Student: The target is ribosomal protein S6 from Pneumocystis: MVLYELLCITKTDLKIKSLRELAKTSGSTIINKGGIIRRFEDWGNLILPKKKKKQQIHHEGRHWTMLFDSNPQAQLEINKILRLDPRVIHHSIIKLGSKLHEISEKSN

The starting design is a 70-residue minibinder: MKKTFRLASEALANEAILRVVEHLDEGNPDQRIRLDFFIKDGEVYLEIRDLSKEPYKGFPKDVEIIASIQ

Backbone model:
Amino acid sequence: MVLYELLCITKTDLKIKSLRELAKTSGSTIINKGGIIRRFEDWGNLILPKKKKKQQIHHEGRHWTMLFDSNPQAQLEINKILRLDPRVIHHSIIKLGSKLHEISEKSN
Amino acid sequence: MKKTFRLASEALANEAILRVVEHLDEGNPDQRIRLDFFIKDGEVYLEIRDLSKEPYKGFPKDVEIIASIQ
């Protein structure tokens, strides 16, 4: 198990429930592969830097994050899902460490 | 000796997903919340914190990014 953090920025002009669907899909993917969700944050609609999309020079994006433990395969699957989703403007994942030596164990 | 209140990860997972969806307010563009999940006495607990007074900082710029390679 490795600790990761996801930042995802989604389009703000989407129809109802798109954020809920993305969060549910992302969380379910982690859980179905034996992972754990530690923290979720919603930062609301924030203005994007000019370098994002040429079509929308000052486009907003809904910023949300998820802190989770998973195997690398689950992380790659989430990366693939978000990369292929047209509702996602940007995402990035960082590896915070392999501090899983504590997951089971401290003997005695 | 260890054990006693072990939580099945299946129970923890279901609770986390339900709480995230329940607290997402897509209609509020200014929503700023943090949901922290932890286990105590074999039960899942959720701590909710209002981030309205916190500036958004993003990832630290010098942290290793492994997947945003798009």

How does it sit on the target?

Tutor: The structures and outcomes here are all computed, not measured. The binder's second strand pairs with a target strand, its I33, L35 and F37 making backbone hydrogen bonds to target D42, F40 and R38. Alongside, binder R34 and D36 form salt bridges with target E41 and R39. The first helix and following loop rest against target I37, K24, R20 and F40, while the second helix reaches a patch around target I93 and I94.

Student: Is L24->W predicted to improve on the start?

Tutor: No, it is a step backward. The loop leucine lies against target R20, F40 and D42. Tryptophan keeps these neighbours, adds A23 and hydrogen-bonds to D42, but loses a backbone hydrogen bond to R20. Its bulk may unsettle the loop.

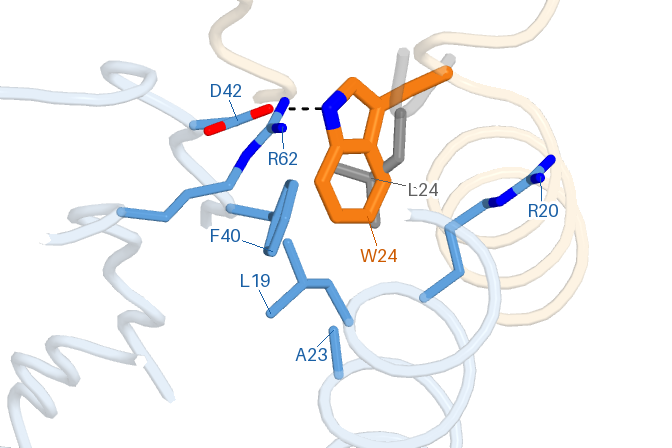
L24->W near target R20, F40 and D42, with the old side chain gray, the new one orange and target residues blue. Only one of the repeated predictions is pictured each time, with dashes for its possible hydrogen bonds; some don't hold up in repeat predictions, and the text doesn't count them.

Student: What does F37->L do to binding strength?

Tutor: Predicted strength increases, making this the current lead. Both residues touch target R38 and pair with its backbone, so the contacts do not explain the gain.

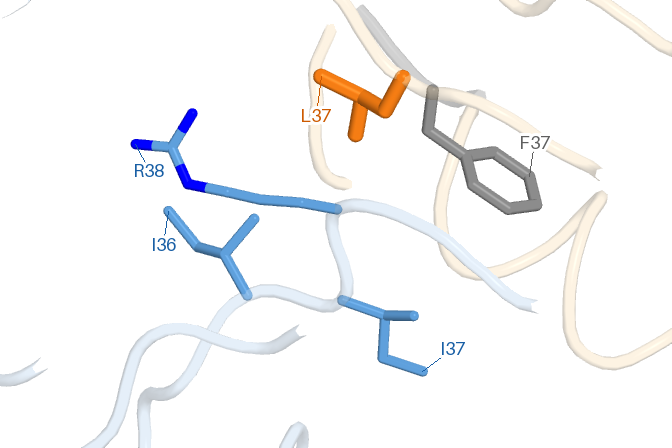
F37->L beside target I36, I37 and R38.

Student: How does V21->Y affect the favourability of binding?

Tutor: It goes down in the prediction. In the current lead, this first-helix valine sits against target A23, K24 and F40. Tyrosine trades K24 for R20 and a hydrogen bond to D42, but the binder shifts and its L24 leaves target F40. The ring may need too much room.

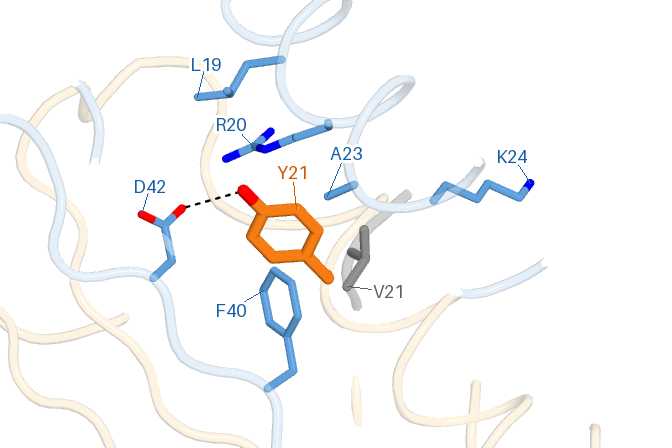
V21->Y among target R20, A23, K24, F40 and D42.

Student: Would the binder bind better or worse after V21->W/A67->L?

Tutor: Worse, as modelled. Tryptophan reaches target R20, E41 and D42, and binder L24 again loses target F40. In the second helix, L67 gives up alanine's contact with target N79 and backbone bond to I93. Either enlargement could be responsible.

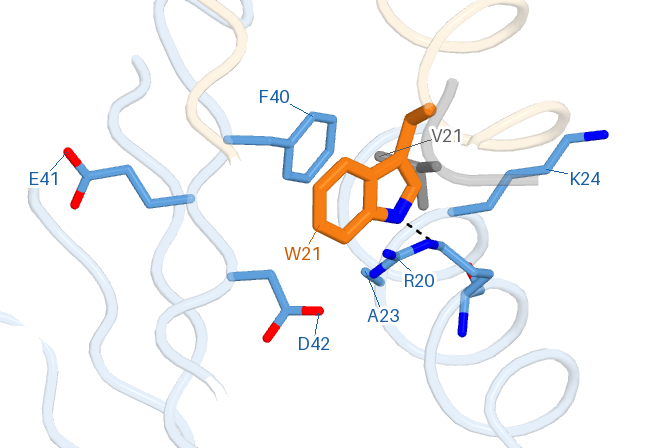
V21->W near target R20, F40, E41 and D42.

Student: Is D36->P/L37->A expected to beat the current lead?

Tutor: No, it is a large step backward, with no reliable placement on the target. In the current lead, these strand residues engage target R39 and R38. Proline lacks a backbone NH and may distort the pairing strand, while alanine offers less packing surface.

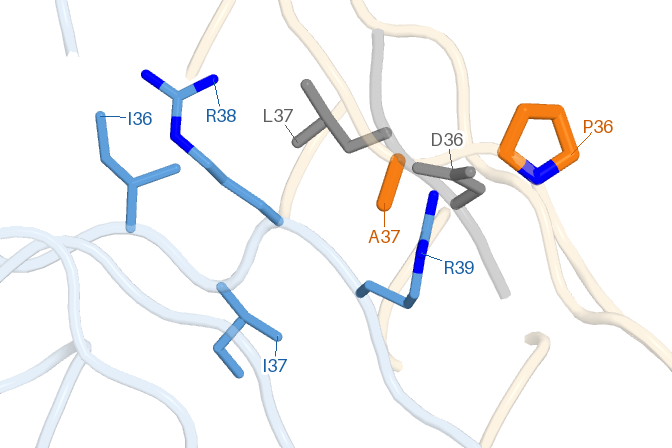
D36->P/L37->A laid onto the earlier design's pose, beside target I37, R38 and R39.

Student: What is the impact of E10->D/L24->A?

Tutor: Computed binding strength falls sharply. Binder E10 only grazes target I36, and D10 has no lasting contact. A24 makes a backbone bond to target R20 but loses F40, while binder V21 loses target A23 and K24. Lost hydrophobic packing is a plausible cause, though the edits are not separated.

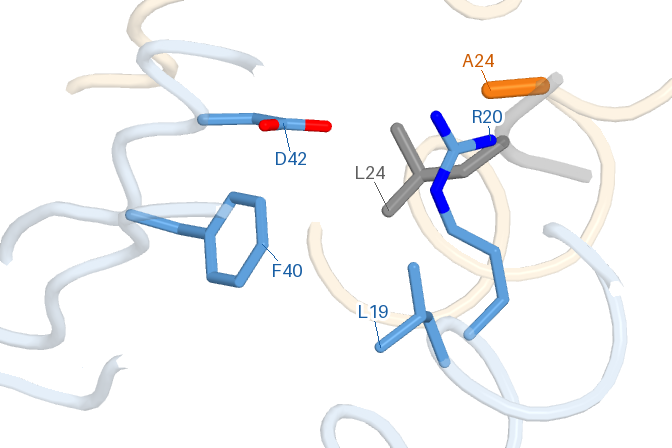
L24->A near target L19, R20 and F40.

Student: How does favourability respond to N14->Q/I33->V?

Tutor: It is predicted to go down. On the first helix, glutamine keeps asparagine's contacts with target I31 and I37, including the hydrogen bond to I37's backbone, and adds I36. Valine preserves the strand pairing with target D42. These contacts leave the decline unexplained.

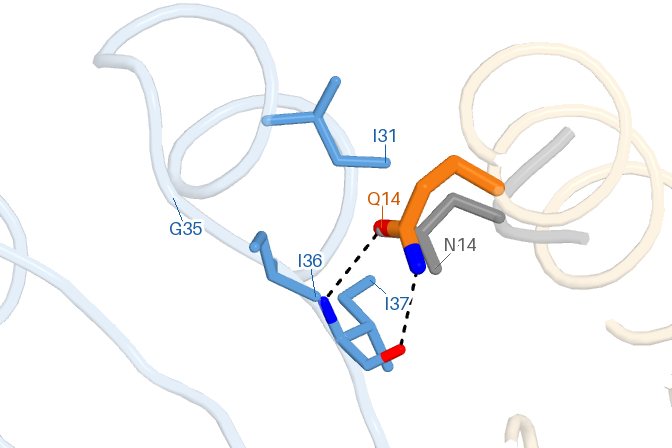
N14->Q beside target I31, I36 and I37.

Student: Better or worse after L18->E/I66->P?

Tutor: Far worse, by prediction. Binder L18 covers target G27 and I31, whereas glutamate forms a salt bridge with K24. Proline loses I66's packing on target Y4, Q75, I93 and K95, plus its backbone bond to I93, and the binder shifts. One new charge pair apparently cannot make up for disturbing both helices' contacts.

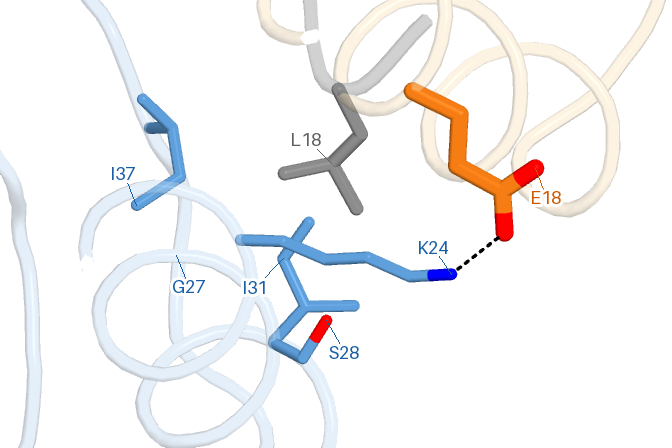
L18->E near target K24, G27 and I31.

Student: Is D36->M/L37->F a predicted improvement?

Tutor: No, it is roughly equal, so the current lead stays. Methionine replaces the salt bridge to target R39 with packing. Phenylalanine keeps target R38 and adds I36 and I37, and binder L18 also reaches target I37. The extra packing may offset the lost charge pair.

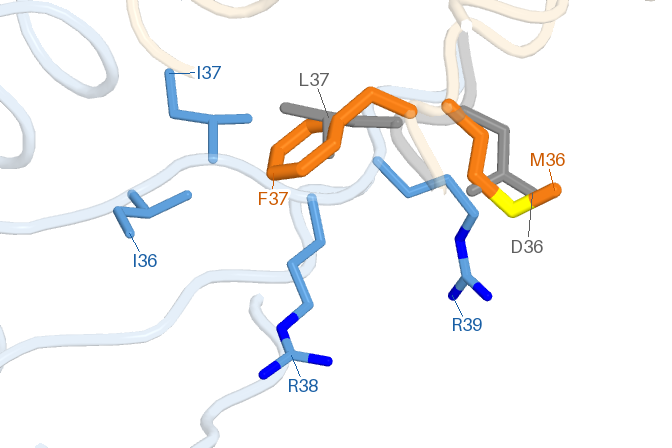
D36->M/L37->F along target I36, I37, R38 and R39.

Student: What does L24->K/L35->V do to binding strength?

Tutor: It is essentially unaffected in the model, and neither edit is kept. Both side chains lose target F40, though V35 retains the backbone pairing. Lysine forms a salt bridge with target D42, which may compensate, but also approaches the target's positively charged R62.

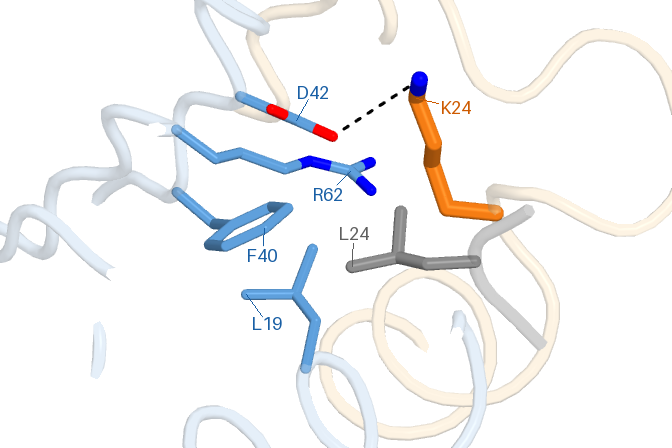
L24->K near target F40, D42 and R62.

Student: How is favourability affected by V21->D/F59->N?

Tutor: It drops steeply in the prediction, and no dependable bound arrangement emerges. Binder V21 normally meets target A23, K24 and F40, while F59 spreads over target E5, L6, L7, S92 and I94. Making both polar probably weakens two hydrophobic anchors at once.

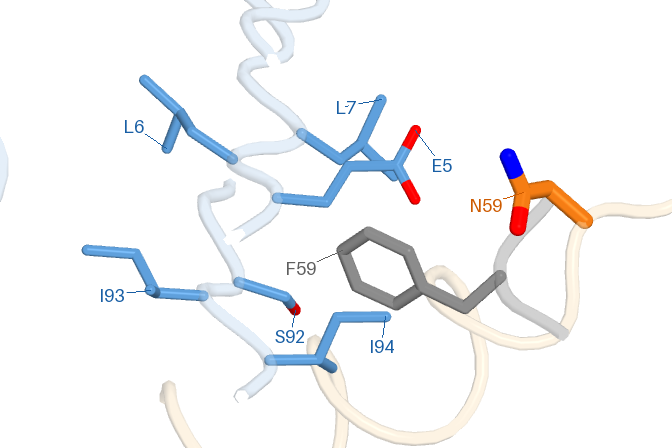
F59->N laid onto the earlier design's pose, near target L6, L7 and I94.

Student: Would it bind better or worse with D36->E/E64->Y?

Tutor: Better, as predicted, and this becomes the current lead. E36 keeps the salt bridge to target R39 and also lies against it. Binder E64 only skims target I93, I94 and K95, whereas tyrosine packs against I9 and P49 and hydrogen-bonds to H63. A ring with a hydroxyl suits that mixed surface, but with two edits and a shifted pose, the credit is uncertain.

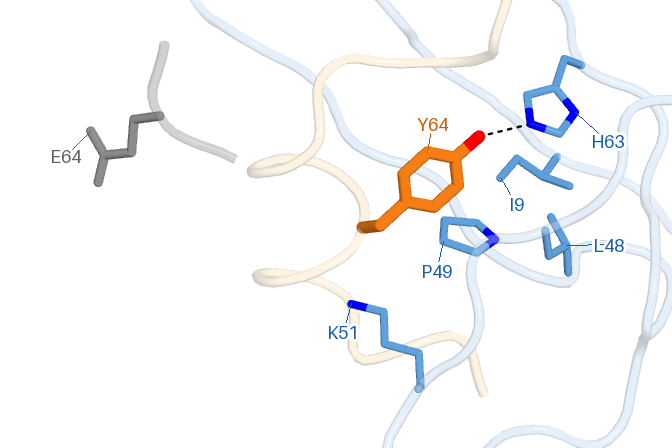
E64->Y near target I9, P49 and H63, with the old binder laid onto the new pose.

Student: Is E36->Y/D41->H expected to improve on that?

Tutor: No, it is a major step backward. Tyrosine touches target R39 but cannot form the salt bridge. Binder loop residue 41 loses its faint contact with target N108, and the pose moves. Lost charge may contribute, although the earlier variant with neutral M36 holds level, so shape or H41 may matter too.

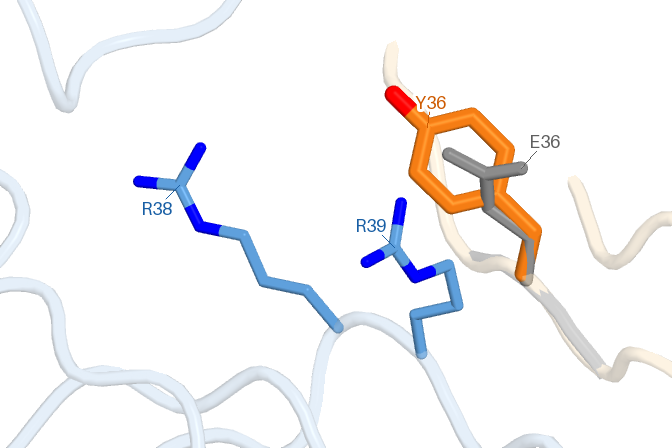
E36->Y beside target R38 and R39.

Student: What is the impact of L18->K/L37->F?

Tutor: Predicted binding strength decreases greatly, and the binder has no convincing placement. Its L18 had covered target G27, I31 and I37, an unwelcoming surface for a charge. Since other designs with F37 still dock, lysine is the likelier cause.

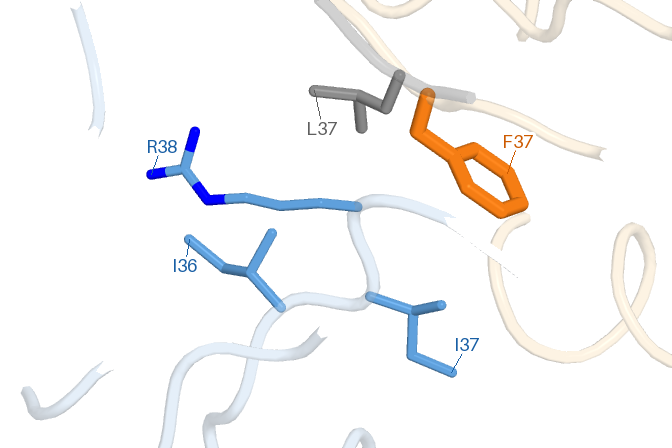
L37->F beside target I36, I37 and R38.

Student: What happens to favourability with N14->M/D25->Q?

Tutor: It goes far down, as computed. Methionine loses asparagine's hydrogen bond to the backbone of target I37 and sits by A23 and G27. Binder loop residue 25, previously unengaged, now hydrogen-bonds to target R20 and D42. The pose shifts and binder L18 loses target G27 and I31, so either edit may be drawing the first helix out of place.

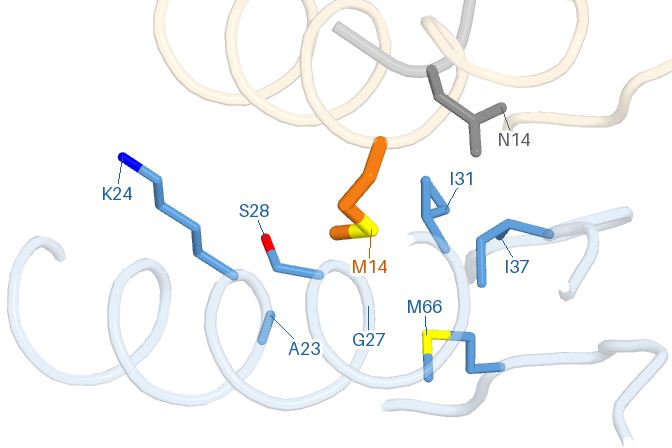
N14->M near target A23, G27, I31 and I37, with the old binder laid onto the new pose.

Student: Better or worse after E36->D/D62->L?

Tutor: Better in the prediction, and both edits are kept. Aspartate retains the packing and salt bridge with target R39, while binder position 62, in the second helix, has no steady contact before or after. The pose shifts and binder R32 gains a salt bridge to target E41, though binder L51 and Y56 lose target W43. The edited residues' own contacts do not explain the gain.

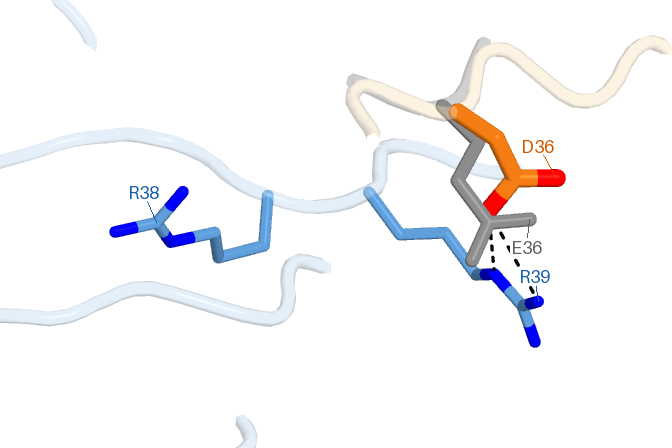
E36->D beside target R38 and R39.

Student: Which design comes out best overall?

Tutor: The one carrying F37->L/D62->L/E64->Y, with D36 back as it began: MKKTFRLASEALANEAILRVVEHLDEGNPDQRIRLDLFIKDGEVYLEIRDLSKEPYKGFPKLVYIIASIQ

It is predicted to bind far better than the start, and its interface is modelled with confidence.

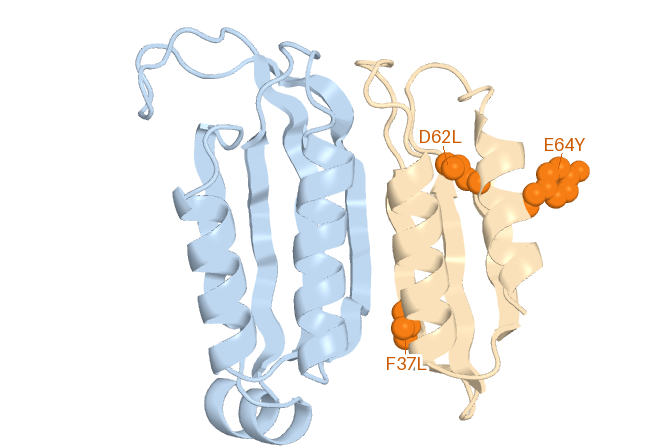
The final complex, with the target pale blue, the binder pale orange and side chains that differ from the start as orange spheres.

Student: So what does this target want from a binder?

Tutor: The predictions favour an intact strand in which binder positions 33, 35 and 37 pair with target D42, F40 and R38. Leucine is preferred to phenylalanine at 37. Complementary charges accompany the pairing: binder R32 and R34 face target E41, and an acid at 36 faces target R39, although methionine there appears tolerable.

On the binder's first helix, they favour asparagine at 14 to bond with the backbone of target I37, leucine at 18 over target G27 and I31, and a compact valine at 21 against target A23 and F40. Loop position 24 suits leucine, with lysine a possible alternative. On the second helix, they favour hydrophobic F59 and I66 and a small A67, and the best design also carries Y64 and L62, though all evidence on this helix comes from paired edits.

They disfavour large aromatics at binder 21 and tryptophan at 24. With less certainty about each edit's share, they also argue against alanine at 24, proline at 36 or 66, tyrosine at 36, and charges at 18 or 21, where the target offers a largely hydrophobic surface.